Interviewer: The target is small ribosomal subunit protein bS6 from a Halanaerobiaceae bacterium: MTRLYETAFVLRPDLEEEARDALLERIKGIITDNQGEIVEVDVWGNKKLAYEINKYDTGFYVIMTFKGGTALVKELERNFRILDGVLRSLVINKEG

The starting antibody Fv is: VH: EVQLVESGGGLVQPGGSLRLSCAASGFTVSDDWIHWVRQAPGKGLEWIGEIKAGADAINVHEKFKDRFTISVDKAKNSAYLQMNSLRAEDTAVYYCTRMDVWGSPDGDSDVWGQGTLVTVSS VL: DIQLTQSPSSLSASVGDRVTITCRASESLNGFPYILLQWYQQKPGKAPKLLIYAASYLQSGVPSRFSGSGSGTDFTLTISSLQPEDFATYYCQQAEGGPTFGQGTKLEIK

The predicted pose of the binder on its target:
């Protein structure tokens, strides 16, 4: 069952631009490699965090809208947990 | 099956110390945010702190920073809460949990232990 | 810290009733990019269970009679038709600042 999701994730602000871009492409690849369709990518850039995370007071915010199944969401959330460059993430089921 | 099991609670005198353990099974504890939350008898939930050992990230609420320390032992796949200079007000059930404070659509991602009771009494 | 104040502290209701519980934050939860406010259910002797995340989104497996709403400082959990298994204590939780919980609302059978 394919559903519409939105994810917000926060990358470390101290990544070199090339490493950050590669990480973003890796995250996009998780979606497309798991039968997902990216609908929109909205790069917000560096923003002040609500509270410090590991002494960072800013983070690099990306908002992504995608379609996919629950297996994709589980895999995406697993990768957000283990990727060192990701400070925080949230996935929203737009249809429920 | 993903599980968290707290242990190490018990009776301790004011001023004493106690180390709580949180044994994880079914996942690698250092890969996730592990939180400690307590609940005094008849009272609400209180967040103590969090650790993601794989990212070298530890946050402890200012109320507890001077007395409580959170750590992970990867070899034992366990998290720990070290509590020092205990007071009567620290009497509570202590939970460890794998949770996302931002929330998650996946019901399987949040895991709570059964809790371990700490009683601080003279 | 952002303080969360729930109202009422307790209430009694009957099966089938519509129940509303409120959570007021000491400062506006502006959401960046989402409003980081959750609702938890806790039954006696059990660990809390997440019901609602990001103010209004339903956790997988949670009955549709539960709903969340609100913005700014005022948030509401609604149970549209109360069932016997819904008698529990409910907590709101925010992560706009360091995580904090409301003091809880105990829902009892009338």

Designer: Every structure and binding outcome here comes from computation, not from experiment.

Interviewer: Numbering sequentially along the heavy chain (HC) and light chain (LC), does binding go down after LC A54P?

Designer: Yes, it is predicted to go down. The CDR-L2 alanine only grazes target L90 and I92, and with proline there is no reliable pose to inspect. Proline restricts the backbone and removes an amide hydrogen, which this loop may not tolerate. The starting design remains the baseline.

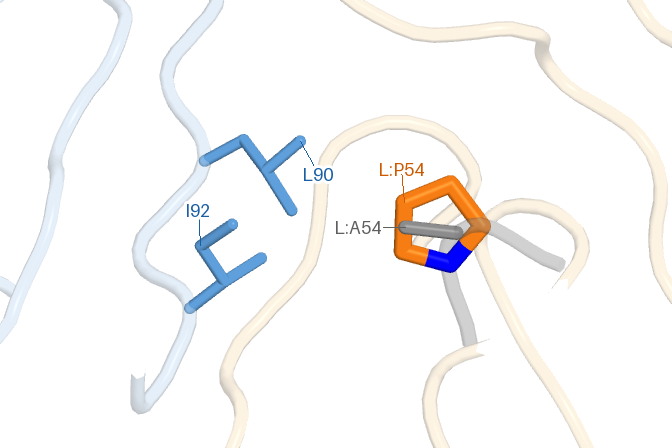
LC A54P beside target L90 and I92, with the old side chain gray, the new one orange and target residues blue. Each close-up shows one of several predicted models, with close polar atoms joined by dashes; the text counts only contacts that most of the models share.

Interviewer: What consequence does LC E96D have?

Designer: Predicted binding becomes stronger, and this mutant becomes the baseline. Either acid in CDR-L3 just brushes target A50, so the local contacts don't explain the gain. Elsewhere, HC D56 gains a salt bridge to target K55, so the shorter side chain may let the antibody settle differently.

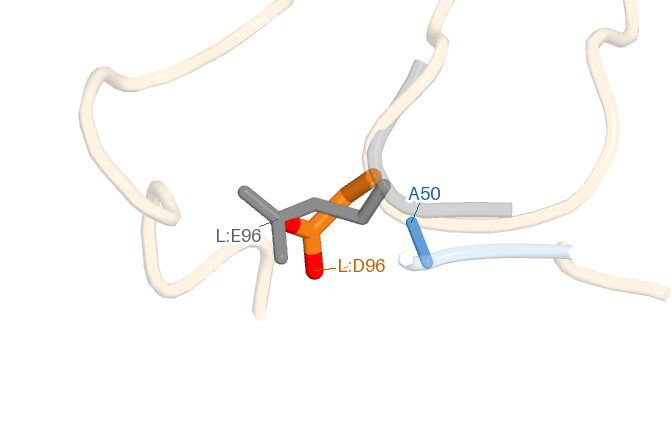
LC E96D near target A50.

Interviewer: Relative to the baseline, would HC D100Y with LC F32L raise or lower binding?

Designer: Lower it, by the prediction. In CDR-H3, the aspartate hardly reaches target S89, whereas tyrosine packs against target L90. But in CDR-L1, leucine largely gives up the phenylalanine's packing with target W44 and Y61. HC K52 also loses hydrogen bonds to the backbone of target L83 and V86. Losing a ring beside two aromatics is a plausible cost, though either mutation could be responsible.

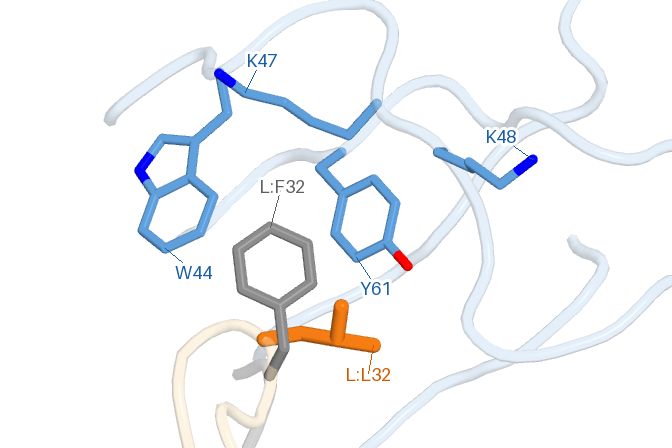
LC F32L with target W44, K47, K48 and Y61.

Interviewer: After LC P99L, does binding drop?

Designer: Yes, the predicted drop is large. This CDR-L3 proline rests against target Y51, and the leucine mutant yields no trustworthy pose. I infer that proline's compact ring both suits the tyrosine and holds the loop in shape. We keep it.

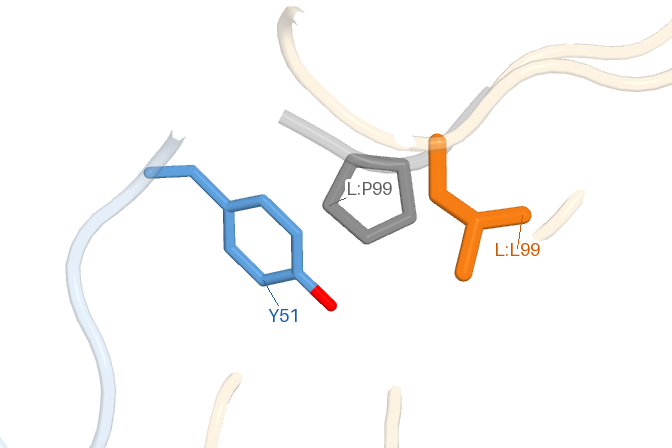
LC P99L beside target Y51.

Interviewer: What do HC R98W and LC Y57V do together?

Designer: Modelled binding becomes weaker. Tryptophan in CDR-H3 replaces a positive charge close to target R81 with packing against it, which sounds favorable. However, valine in CDR-L2 loses the tyrosine's contact with target I92, and the salt bridge from HC D56 to target K55 disappears. I can't divide the blame, and neither mutation is kept.

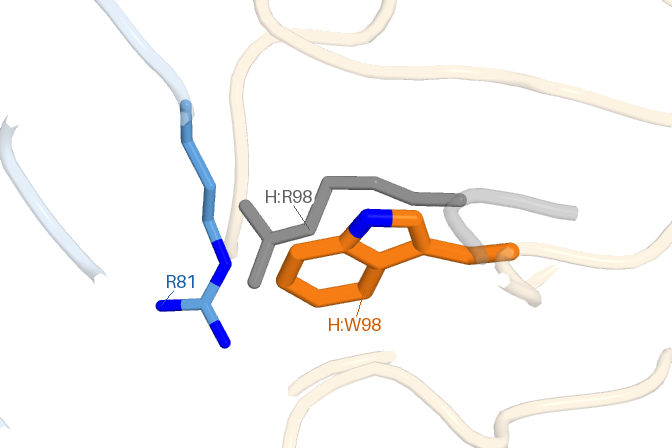
HC R98W next to target R81.

Interviewer: Would LC G97V be expected to raise or lower binding?

Designer: Lower it, most likely. Glycine and valine alike make only marginal contact with target A50 and Y51. Farther off, HC W102 gains packing with target L90, but HC W33 loses its packing and backbone hydrogen bond with target L87. A branched residue may strain CDR-L3 and shift the fit.

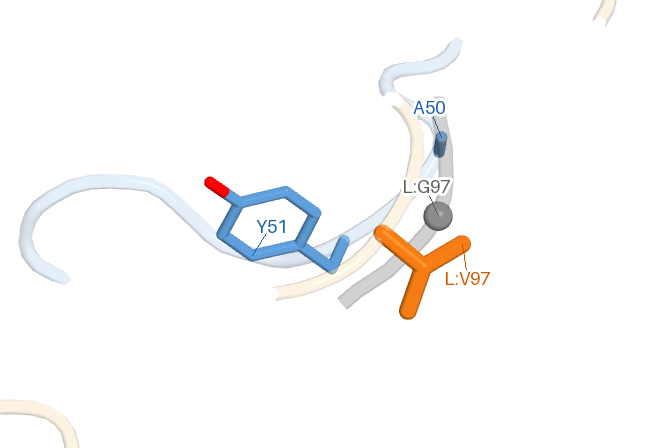
LC G97V near target A50 and Y51.

Interviewer: Does binding go down after HC S109N?

Designer: No, it is predicted to go up, making this the baseline. The CDR-H3 serine skims target R81, and asparagine comes lightly against both E77 and R81 on that helix. An amide can donate and accept hydrogen bonds, which may suit these opposite charges, although the contacts are too faint here to establish that.

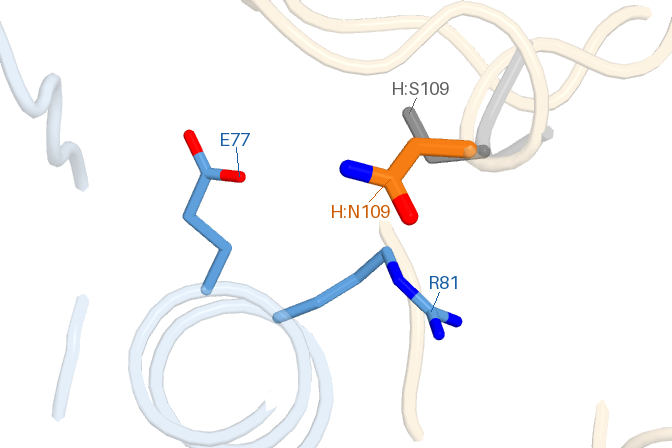
HC S109N with target E77 and R81.

Interviewer: What is the effect of HC A57T?

Designer: Computed binding becomes weaker, so alanine stays. It sits in CDR-H2, lightly touching target I53, N54, Y56 and L87. Threonine packs against target N54, but HC W33 loses both its interactions with target L87. The added bulk seems to buy one contact by displacing others.

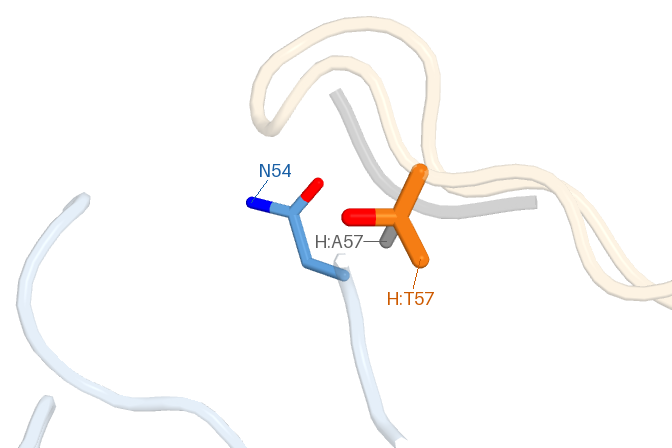
HC A57T at target N54, with the old binder laid onto the new pose.

Interviewer: Against the baseline, would HC P105A raise or lower binding?

Designer: Raise it, according to the prediction, so we carry it forward. The CDR-H3 proline packs against target E77, whereas alanine hydrogen-bonds to it through the backbone, as HC D106 now does too. Alanine has the amide hydrogen that proline lacks, a likely benefit beside a carboxylate. LC F32 also gains packing with target K47, and framework LC Y53 bonds to the backbone of target V91.

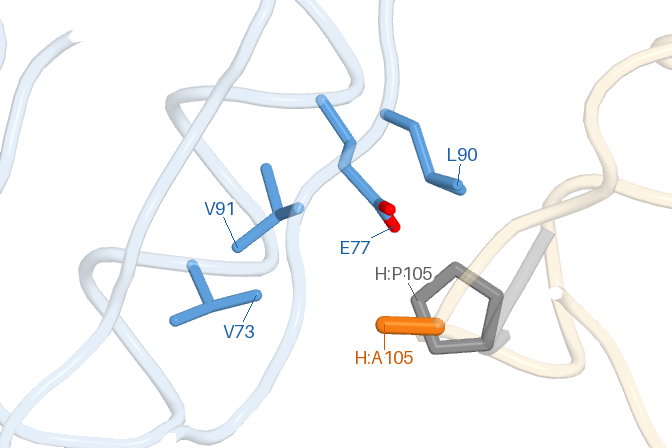
HC P105A among target V73, E77, L90 and V91.

Interviewer: And after HC N109D, does binding fall?

Designer: Yes, it falls in the model, so asparagine stays. In the current baseline it hydrogen-bonds to both target E77 and R81. Aspartate forms a salt bridge with R81 but cannot donate to E77, and HC D108 loses its salt bridge to target K74. This spot appears to prefer a neutral group that serves both charges.

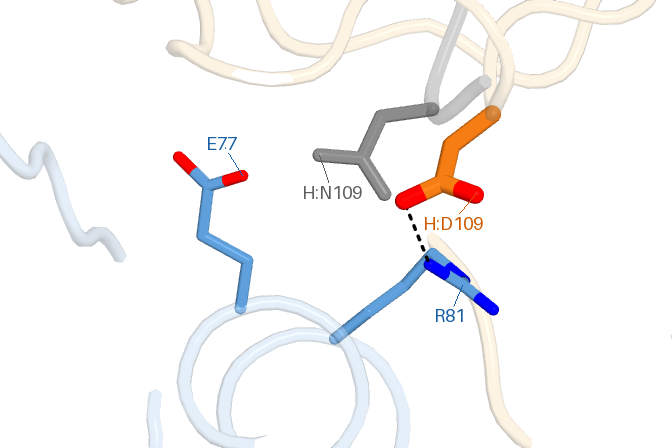
HC N109D with target E77 and R81.

Interviewer: What follows from LC Y57N?

Designer: Predicted binding is about unchanged, and the baseline stands. Asparagine packs against target I92, as tyrosine does. An aromatic ring therefore seems unnecessary here, at least while that contact survives.

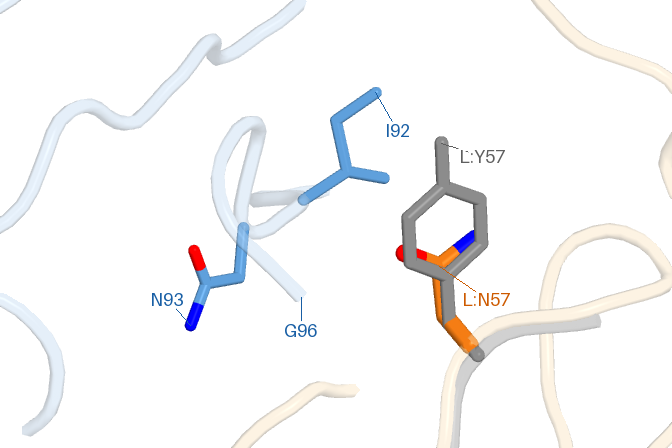
LC Y57N near target I92, N93 and G96.

Interviewer: Would you expect HC W102L to raise or lower binding?

Designer: Lower it, and the predicted loss is large. This CDR-H3 tryptophan lies across V10, R88 and S89 on the target's strands, while leucine holds only R88. Hydrogen bonds from HC A55 to target Y56 and from LC Y53 to target V91 also vanish. Leucine is hydrophobic but probably too small to cover this patch.

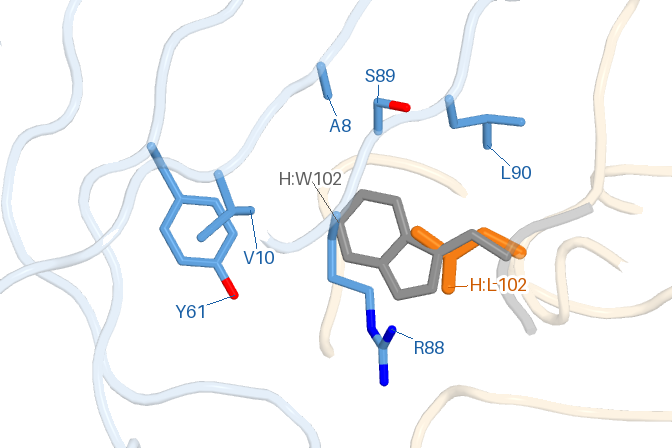
HC W102L facing target A8, V10, Y61, R88, S89 and L90.

Interviewer: Does LC P33I bring binding down?

Designer: No, it stays roughly level in the prediction, so we retain proline. In CDR-L1, proline packs against target A8 and W44, and isoleucine against W44 and I63. Neighboring LC F32 picks up target A8 while letting go of K47. That looks like an even trade of nonpolar contacts.

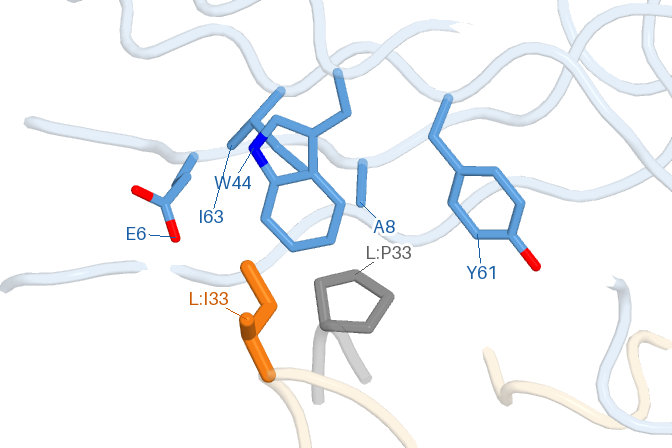
LC P33I with target E6, A8, W44, Y61 and I63.

Interviewer: What consequence does HC W102F have?

Designer: Modelled binding becomes weaker, though less severely than with leucine. Phenylalanine also keeps target R88 and loses V10 and S89, while LC F32 slips off target W44 and K47. A flat ring may be a partial substitute, but only tryptophan spans the patch, and it stays.

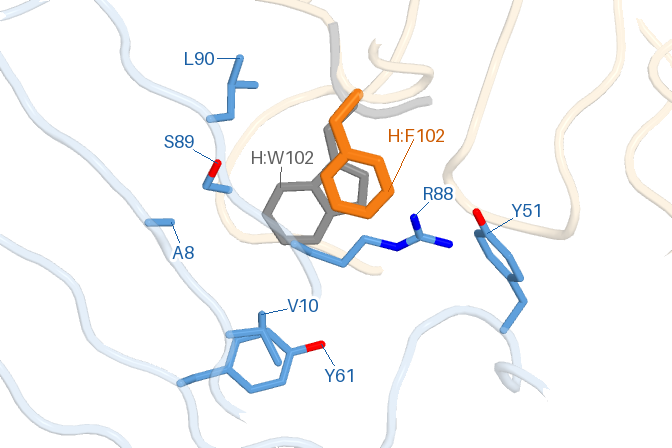
HC W102F facing target A8, V10, Y51, Y61, R88, S89 and L90.

Interviewer: Relative to the baseline, which way would HC E50Y move binding?

Designer: Far down, by the prediction. This CDR-H2 glutamate hydrogen-bonds to target Y51 and forms a salt bridge with target R88. Tyrosine does neither and merely grazes target N54. HC W33 also loses its packing with target I53 and its bond to the target L87 backbone. Lost charge and added bulk probably both hurt.

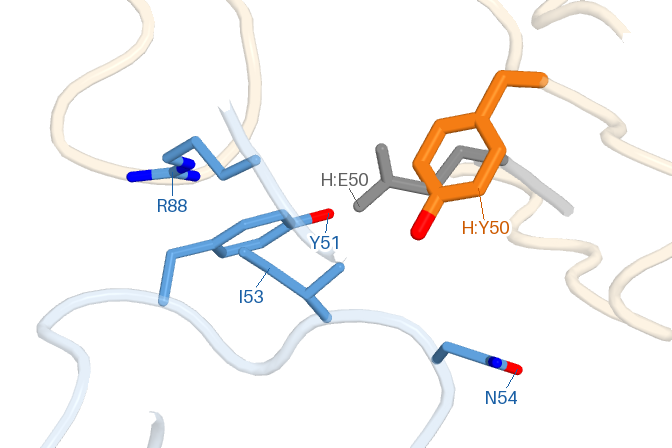
HC E50Y among target Y51, I53, N54 and R88.

Interviewer: With HC E50Q and LC P99G together, does binding go down?

Designer: Yes, predicted binding drops sharply, and both are discarded. Glutamine keeps the hydrogen bond to target Y51 and packs against it, but lacks the charge for a salt bridge with target R88. Glycine abandons the proline's contact with Y51, and HC W33 again comes away from target L87. The result fits the earlier losses at both positions without isolating either.

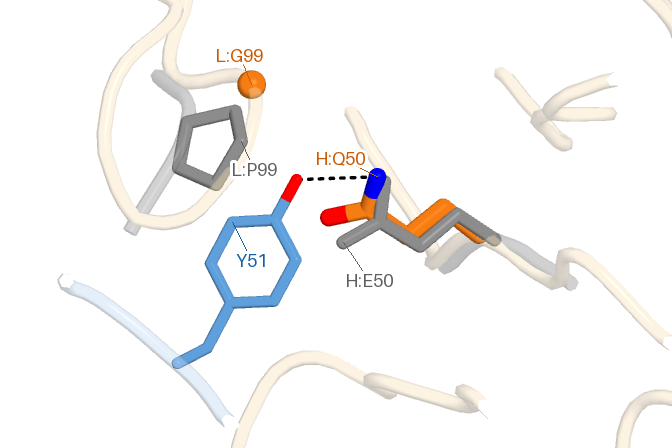
HC E50Q and LC P99G around target Y51, with the old binder laid onto the new pose.

Interviewer: What happens with HC D100S and LC F32Y?

Designer: Predicted binding becomes stronger, and the pair joins the baseline. Serine, like aspartate, scarcely touches target S89. Tyrosine preserves the phenylalanine's packing with target W44, K47 and Y61 and adds a hydrogen bond to the backbone of target K48. That bond is an appealing explanation, but removing the aspartate's charge could also contribute.

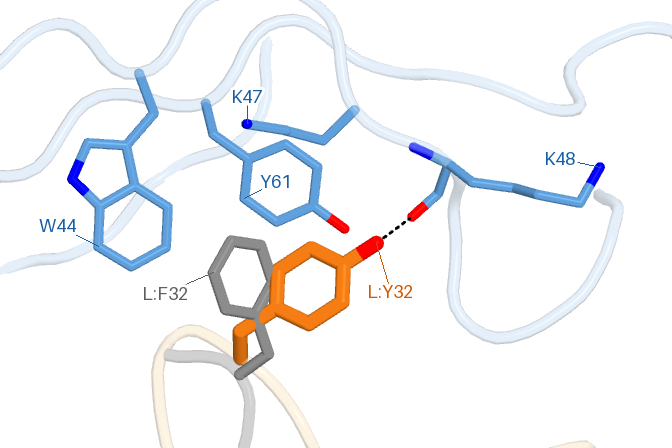
LC F32Y with target W44, K47, K48 and Y61.

Interviewer: Which design is best overall?

Designer: That last mutant, which carries HC D100S, P105A and S109N with LC F32Y and E96D. It is predicted to bind far better than the start, with a confidently modelled interface: VH: EVQLVESGGGLVQPGGSLRLSCAASGFTVSDDWIHWVRQAPGKGLEWIGEIKAGADAINVHEKFKDRFTISVDKAKNSAYLQMNSLRAEDTAVYYCTRMSVWGSADGDNDVWGQGTLVTVSS VL: DIQLTQSPSSLSASVGDRVTITCRASESLNGYPYILLQWYQQKPGKAPKLLIYAASYLQSGVPSRFSGSGSGTDFTLTISSLQPEDFATYYCQQADGGPTFGQGTKLEIK

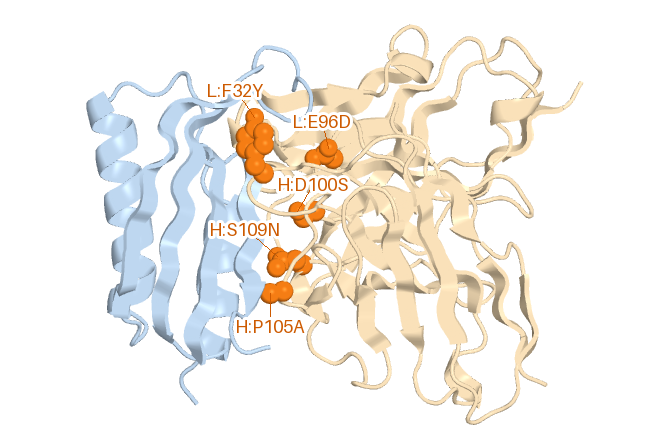
The whole final complex, with the target pale blue, the binder pale orange and side chains that differ from the start as orange spheres.

Interviewer: So what does this target want from a binder?

Designer: The predictions favor tryptophan at HC 102 over target V10, R88 and S89, glutamate at HC 50 pairing with target R88 and Y51, and proline at LC 99 against Y51. They also favor an aromatic at LC 32 beside target W44 and Y61, with tyrosine able to reach the target K48 backbone. Several weaker mutants disturb HC W33 at target L87 or HC K52 at the nearby target backbone, so those contacts look worth protecting.

Along the target helix, the preference is for an available backbone amide at HC 105 facing E77 and a neutral side-chain amide at HC 109 linking E77 and R81, while HC D106 and D108 pair with K74. The shorter acid is favored at LC 96, for unclear reasons. LC 33 and LC 57 each tolerate a replacement that keeps packing against the target.

The predictions argue against shrinking HC 102, replacing the acid at HC 50, putting an acid at HC 109 or placing proline at LC 54. They also discourage branched side chains at HC 57 and LC 97, where small residues appear to let the rest of the interface fit.